Nanobody recognition of bacterial phosphopantetheine adenylyltransferase

The site studied on bacterial phosphopantetheine adenylyltransferase posed a problem of mixed chemistry. Acidic, basic and nonpolar side chains lay close together across its helices and strands, so a nanobody had to cover hydrophobic surface while compensating any charged groups it shielded from water. All structures, and every judgment of whether a mutation strengthened, weakened or maintained binding, came from computation rather than measurement.

Target sequence: MRRAVCPGSYDPVTNGHLDIIERASKLFDEVVVAVLINKSKKSLFSVEERLEMLREVTEPWPNVRIDAWHGLLVDYCRTNGIGAIVKGLRAVSDFDYELQMAQMNQQLSGVETMFMSTNPQYSFLASSLVKEVATYGGDVSDLVPAKIEQRLRERLAERA

Starting nanobody: QVQLVESGGGLVQAGGSLRLSCAASESISSFYDVGWFRQAPGPEREFVATIRMRVDIKYYRNSVKGRFTISRDNAKNTVYLQMNNMKPEDTAVYYCAAIKDIGGFRPSEYAYWGQGTQVTVSS

In silico complex, binder last:
């Protein structure tokens, strides 16, 4: 069985993330979407909330699994039989850094990194941009699924 | 070889409470997920609640949030479902289920199942 991981903060999940997850789901027997827990980083949504949102938006893809992890990604891959890390390369990505990480991870555990070019319409898209736009009342309806947009608006209203 | 045994089912009046127990034949910490599914008359078992054991994150079906609480006792190898403010639509056979790999919310993802325990909520 070929299992891949799509790691990230997913705070929140965006249409750019879902593009990569869907395309990975067509290339691998299973895809794990892993929320990486960073206890030193302040998030808009709790880990539980991010996992619930991911479950809802990935429901159409029966070979997609949702998980959370605190620790080295390569240890997660080794423990869970994951042979590939799938990453989207956006226009704003630092490819040299990503290549160094991919080489290090391969040396540490033998896990490969597969880079996917992002859909051009999402080349600028990150969760931080979505949060910033929504905070100032901008329209994010084309950047995140409707259910995620609703949760985002509710959370930002609570903090206003 | 893995055995899960449910207990605590029965008849309860609407608004009442029941506590289900799921005793495992091995350490519940060895599972990736342990949780509860239910089946009313109809086509499929539905997700109720699970614990992702390694990170102790709990998931609930929306219709039971705030009314049901999943918990565990590692020393007794037991997972519990506390069901409060029960409604007639909660009537079902409740199953404990577990998996030693990354699971989700679909019954087809779970490898180990108990025999089920009947819960009936009378009006």
């Amino acid at each position: 069985m070929r299992r891949a991981v799509c790691p990230g903060s997913y705070d929140p999940v965006t249409n750019g993330h879902l593009d990569i997850i869907e395309r990975a789901s067509k290339l691998f027997d299973e895809v794990v979407v892993a929320v990486l827990i960073n206890k030193s980083k302040k998030s808009l949504f709790s880990v539980e909330e991010r996992l619930e949102m991911l479950r809802e938006v990935t429901e159409p893809w029966p070979n997609v699994r949702i998980d959370a992890w605190h620790g080295l990604l390569v240890d997660y891959c080794r423990t869970n039989g994951i042979g590939a890390i799938v990453k989207g390369l956006r226009a704003v990505s630092d490819f040299d850094y990503e290549l160094q990480m991919a080489q290090m991870n391969q040396q540490l555990s033998g896990v490969e990194t597969m880079f996917m070019s992002t859909n051009p319409q999402y080349s600028f898209l990150a969760s931080s941009l979505v949060k910033e736009v929504a905070t100032y009342g901008g329209d994010v309806s084309d950047l995140v699924p409707a259910k995620i947009e609703q949760r985002l608006r509710e959370r930002l209203a609570e903090r206003a | 070889q893995v055995q899960l045994v449910e207990s605590g089912g029965g008849l309860v009046q609407a608004g009442g409470s029941l506590r289900l127990s799921c005793a495992a034949s091995e350490s519940i910490s060895s599972f990736y997920d342990v949780g509860w599914f239910r089946q009313a008359p109809g086509p499929e078992r539905e997700f109720v609640a699970t614990i992702r054991m390694r990170v102790d994150i709990k998931y609930y079906r929306n219709s039971v949030k705030g009314r049901f609480t999943i918990s565990r006792d590692n020393a007794k190898n037991t997972v519990y479902l506390q069901m409060n403010n029960m409604k007639p639509e909660d009537t079902a056979v409740y199953y404990c289920a577990a998996i030693k790999d990354i699971g989700g919310f679909r019954p087809s993802e779970y490898a180990y199942w108990g025999q089920g325990t009947q819960v009936t909520v009378s009006s």

Residues were numbered sequentially along each chain, without an antibody numbering scheme. Initially, nanobody CDR1 met target D67, CDR2 reached from the target helix around L51 to W69, and CDR3 lay around target R65. Each mutant was made from, and compared with, the best design so far, called the template. Mutations always refer to the nanobody.

1. Y32F+G103D+R106G reduced predicted binding. The nanobody adopted a different orientation, with F32 and D103 against target L72 and G106 grazing target Y97. The hydrogen bonds from Y32 to target D67 and from R106 to the target E59 backbone were gone. Their loss may have released the original arrangement, although the added aspartate could also have contributed.

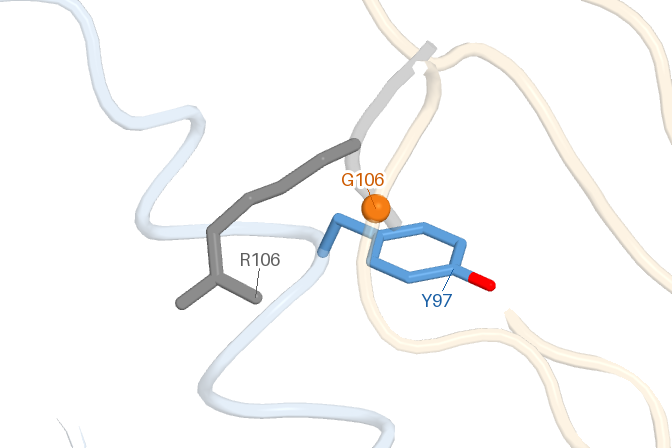
R106G near target Y97, with the old binder overlaid on the new pose, the old side chain gray, the new residue orange and the target blue. In every panel, a dashed line is a polar contact in that particular model; a bond that most other predictions lack is treated as absent in the text.

2. With R52K+D101S+I102F, predicted affinity fell. In CDR2, K52 kept the salt bridge to target D67 but lacked arginine's hydrogen bond to the target I66 backbone. In CDR3, S101 gave up the salt bridge to target R3. The larger F102 spread onto target R3 and E30 while leaving D67, apparently without making up for these polar losses.

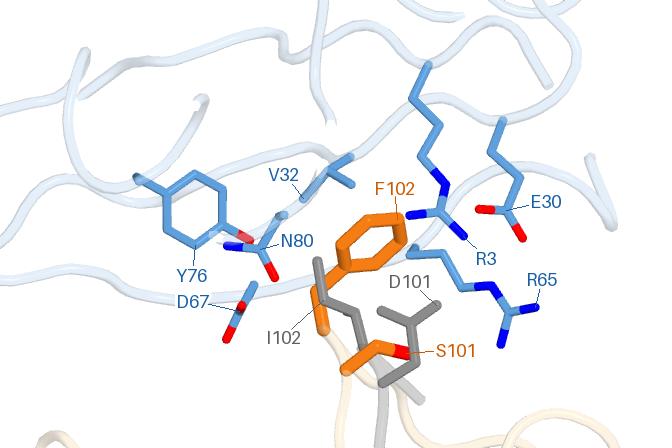
I102F and D101S beside target R3, E30, V32, R65, D67 and N80.

3. D101W+E109Y greatly reduced predicted binding. The template's CDR3 carboxylates had paired with target R3 and R65, respectively. Bulky, neutral aromatics could have upset either charge pairing or fit, but the mutant could not be placed reliably enough to tell.

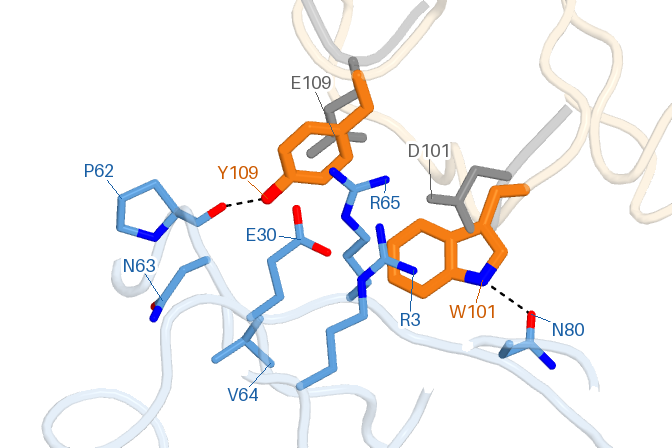
D101W and E109Y with target R3, E30, P62, R65 and N80.

4. Y59R+R106L lowered predicted affinity. In CDR2, Y59 had rested on target L51; R59 instead formed a salt bridge with target E52 while lying against the like-charged target R55. In CDR3, L106 had no lasting contact to replace the bond to the target E59 backbone. Repulsion and that lost bond plausibly outweighed the new ion pair.

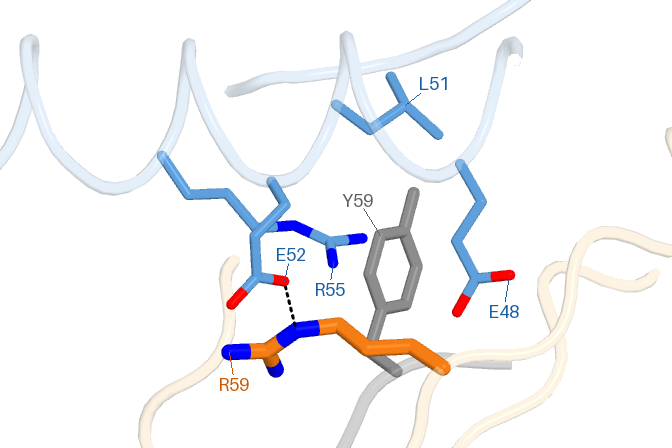
Y59R beside target E48, L51, E52 and R55.

5. For Y32S+V55T+Y59R, predicted affinity fell steeply. The tyrosines that had met target D67 and L51 were both removed, whereas nanobody V55 had only brushed target A68. No dependable arrangement emerged, so the cost of each mutation remained uncertain.

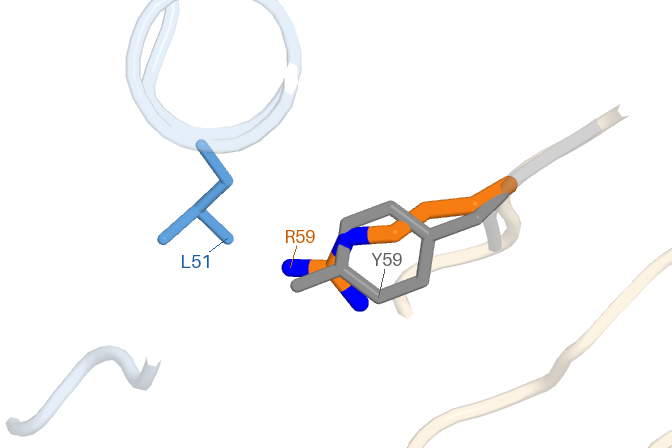
Y59R near target L51, with the mutant overlaid on the template's pose.

6. R54H+I102N+E109Q sharply reduced predicted binding, leaving no well-defined complex. R54 had leaned on target W69, E109 had paired with target R65, and I102 had nestled among target V32, R65, D67 and N80. Placing a polar amide where isoleucine had supplied hydrocarbon packing was one plausible cause.

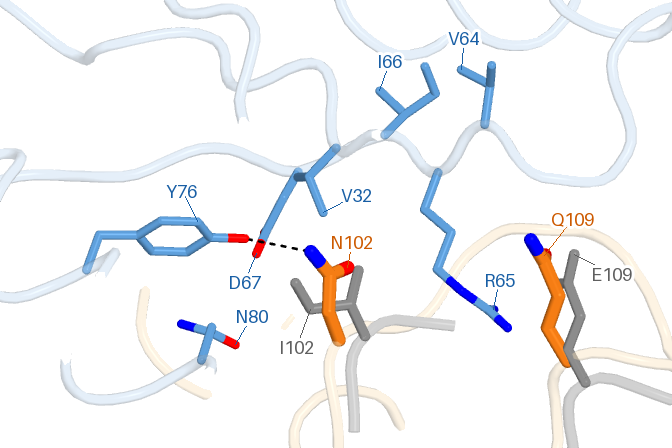
I102N and E109Q with target V32, R65, D67 and N80.

7. R52I+G104R improved predicted binding. Where CDR3 glycine had made no stable contact, R104 formed a salt bridge with target E59, hydrogen-bonded to the target backbone at E59 and P62, and lay against target P62 and R65. Nanobody R106 switched to a salt bridge with target E59. These gains seemed to outweigh both the nearby positive charge of target R65 and the loss of R52's bonds to target I66 and D67. This mutant became the template.

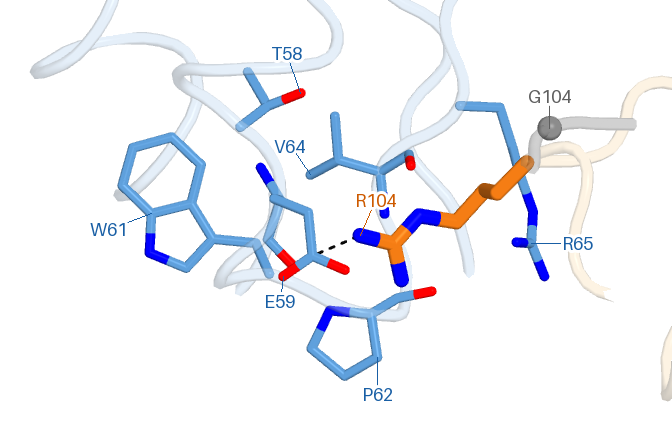
G104R among target T58, E59, P62, V64 and R65.

8. With I102S+G103D+F105Y, predicted binding was much reduced, and the mutant's placement was uncertain. Serine was probably too small and polar to reproduce I102's packing around target V32. However, D103 also added bulk and charge to CDR3, and Y105 put a hydroxyl on the ring that had covered target R55.

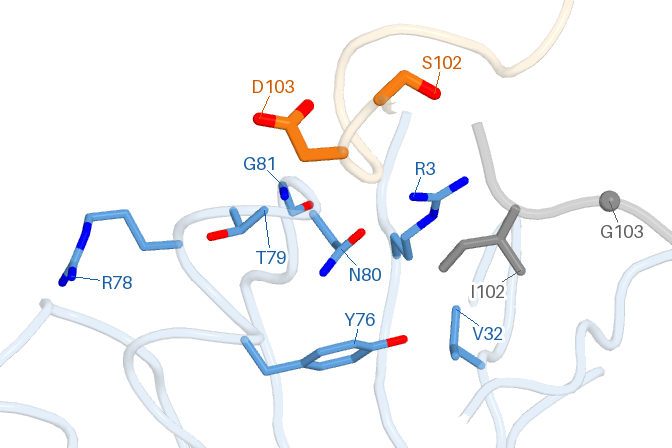
I102S and G103D overlaid on the template's pose, with target R3, V32, Y76 and N80.

9. Y32L+K58R+G103F caused a large fall in predicted affinity. Leucine could not preserve Y32's hydrogen bond to target D67, and phenylalanine may have crowded CDR3 where glycine had skirted target R65. Nanobody K58 had scarcely reached target E48. Without a reliable complex, these explanations stayed tentative.

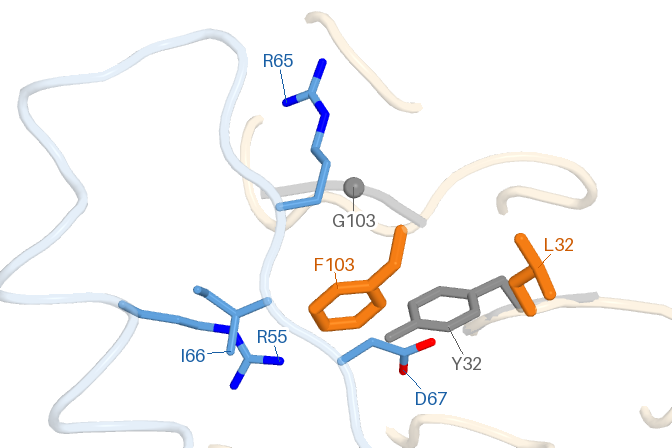
G103F and Y32L overlaid on the template's pose, near target R55, R65, I66 and D67.

10. Y32F+R106Y strongly reduced predicted binding and yielded no convincing orientation. Phenylalanine kept the CDR1 ring but lacked the hydroxyl for bonding to target D67, while tyrosine could not sustain R106's salt bridge to target E59. Aromatic surface was apparently a poor substitute for at least one of these polar interactions.

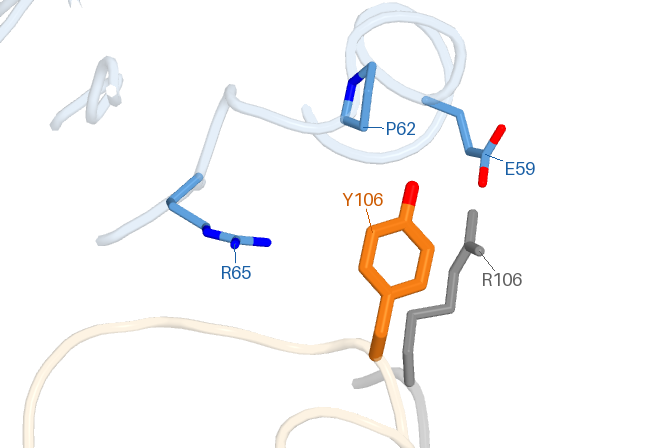
R106Y overlaid on the template's pose, beside target E59, P62 and R65.

11. After I102H+F105N, predicted affinity fell markedly, and no trustworthy complex was obtained. Both mutations made hydrophobic CDR3 residues more polar, probably weakening their packing against target V32 and the hydrocarbon stems of target R65 and R55. Even charged residues can offer nonpolar surface in this way.

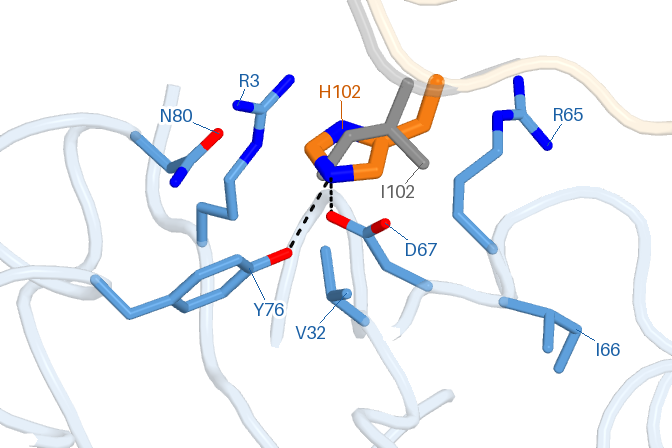
I102H among target R3, V32, R65, D67 and N80.

12. V55Y+K58T raised predicted affinity. In CDR2, valine had touched target I37 and A68; tyrosine covered target I37, W69 and H70 and hydrogen-bonded to the H70 backbone. This may have offset nanobody R54's lost contacts with target D67, W69 and N80. T58, like lysine, hardly met target E48, and its contribution could not be separated. Both mutations entered the template.

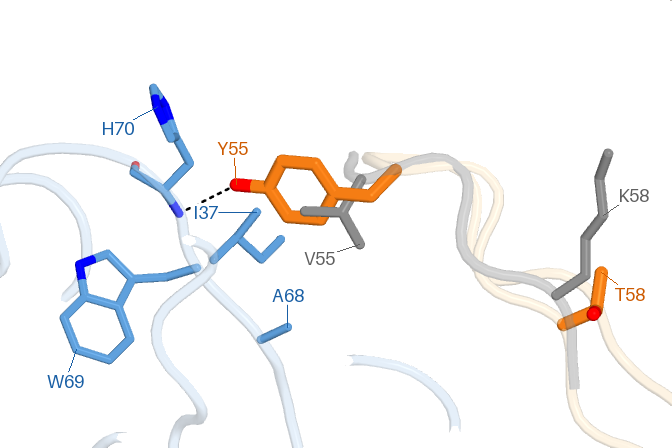
V55Y and K58T with target I37, A68, W69 and H70.

13. Y55R+D101H+G103V left predicted binding greatly reduced. A flexible cation replaced the ring beside target I37 and W69, the carboxylate facing target R3 disappeared, and a branched side chain replaced a CDR3 glycine. Any of these could have been responsible, since the mutant had no credible placement to examine.

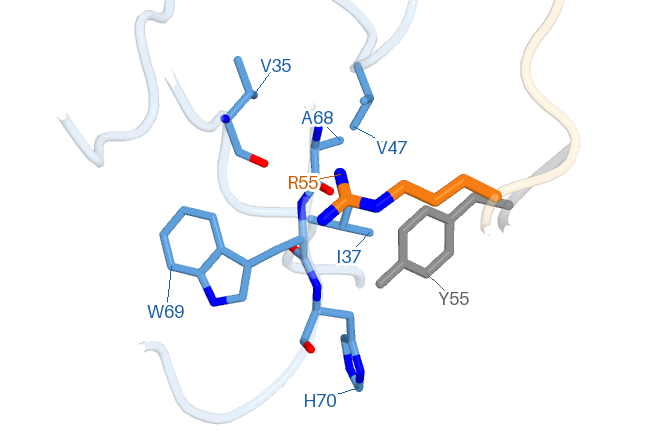
Y55R overlaid on the template's pose, near target I37, A68, W69 and H70.

14. With Y32H+Y55V+F105W, predicted affinity rose. H32 preserved the hydrogen bond and packing with target D67. The restored V55 lost tyrosine's hydrogen bond but contacted target I37, A68, W69 and H70. W105 extended beyond target R55 to L51 and I66, suggesting that its larger ring buried more nonpolar surface, although its effect was not isolated. All three mutations were carried forward.

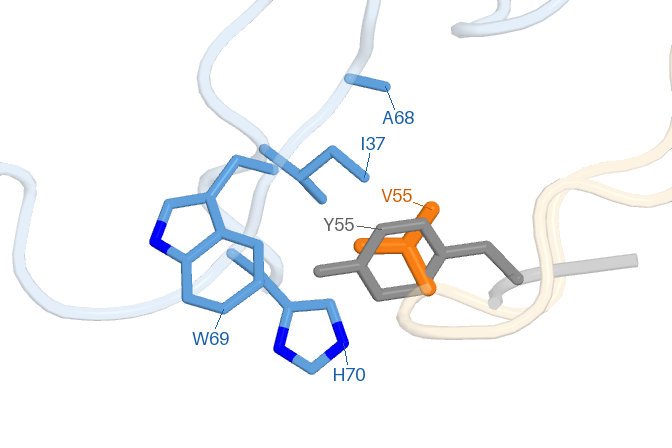
Y55V beside target I37, A68, W69 and H70.

15. R104G+E109D reduced predicted binding. In this template, R104 hydrogen-bonded to target T58 and the target backbone at R55 and V64, whereas glycine made no persistent contact. Neighboring G103 also lost its backbone hydrogen bond with target I66. Because D109 retained the salt bridge to target R65, poorer anchoring around position 104 seemed the likelier cause.

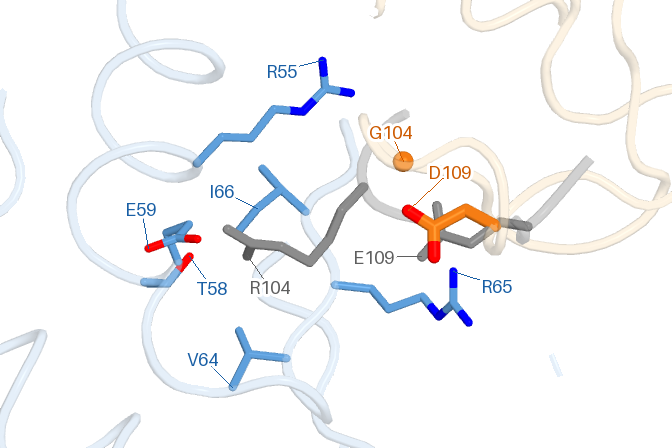
R104G and E109D with target R55, T58, V64, R65 and I66.

16. V55M+T58V lowered predicted affinity severely. Methionine kept contact with target W69 and H70 but not I37 or A68, while position 58 remained marginal to target E48. Nanobody I57 also left target I37, and nanobody Y59 left target L51 and R55, suggesting that CDR2 as a whole was less well seated.

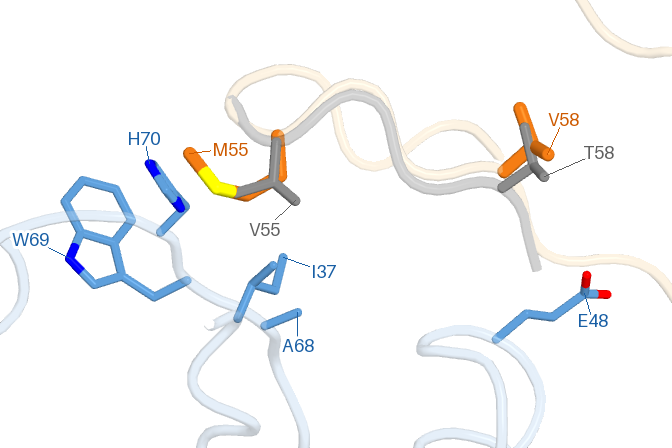
V55M and T58V with target I37, E48, A68, W69 and H70.

17. R104S+E109F left predicted binding essentially unchanged. S104 lacked arginine's network but touched target R65 and hydrogen-bonded to the target I66 backbone, while F109 packed against target R65 in place of the salt bridge. These alternative contacts apparently compensated, so neither charge was indispensable here. The template was kept.

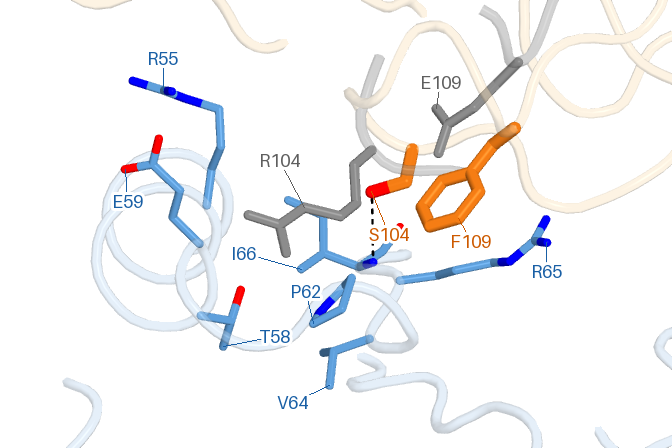
R104S and E109F near target R55, T58, V64, R65 and I66.

18. With Y59S+W105L, predicted affinity stayed about the same. S59 exchanged packing along target L51, E52 and R55 for a hydrogen bond to R55, and L105 retained contact only with that arginine. New bonds from nanobody R104 to the target backbone at E59 and P62 may have helped balance the lost aromatic surface. The mutations were not adopted.

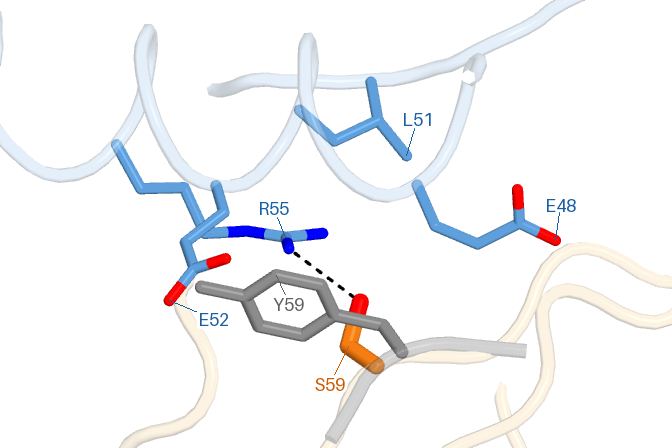
Y59S beside target E48, L51, E52 and R55.

The best design was mutant 14, which differed from the starting nanobody by Y32H+R52I+K58T+G104R+F105W. Its predicted binding was greatly improved over the start, and its interface was modelled with confidence.

Final nanobody: QVQLVESGGGLVQAGGSLRLSCAASESISSFHDVGWFRQAPGPEREFVATIIMRVDITYYRNSVKGRFTISRDNAKNTVYLQMNNMKPEDTAVYYCAAIKDIGRWRPSEYAYWGQGTQVTVSS

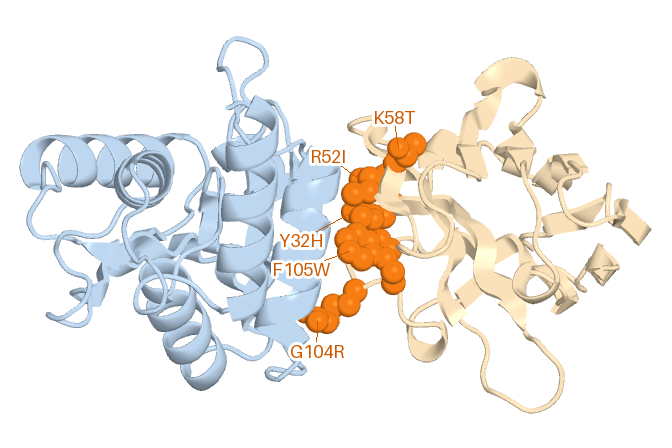
The final complex, with the target pale blue, the nanobody pale orange and side chains that differ from the start as orange spheres.

Because mutations always came in groups, the preferences of individual positions were inferences. At the target's strands, the predictions favored a hydrogen-bonding ring, tyrosine or histidine, at nanobody position 32 facing target D67. They also favored aspartate at 101 for target R3, isoleucine at 102 against target V32 and R65, and glycine at 103, whose backbone met target I66. Near target I37 and W69, position 55 suited valine or tyrosine.

Toward the target helix, the predictions favored a side chain at 104 able to bond to the target backbone, as arginine or serine did, a hydrophobic residue at 105 over target R55, and retention of arginine at 106. Nanobody I57, Y59, K65 and E109 extended the interface, although serine at 59 and phenylalanine at 109 were tolerated in the combinations tested. The predictions disfavored combinations that removed the hydrogen-bonding ring at 32 or the acid at 101, made 102 polar, added a side chain at 103, placed arginine at 59 beside target R55, or paired methionine at 55 with valine at 58.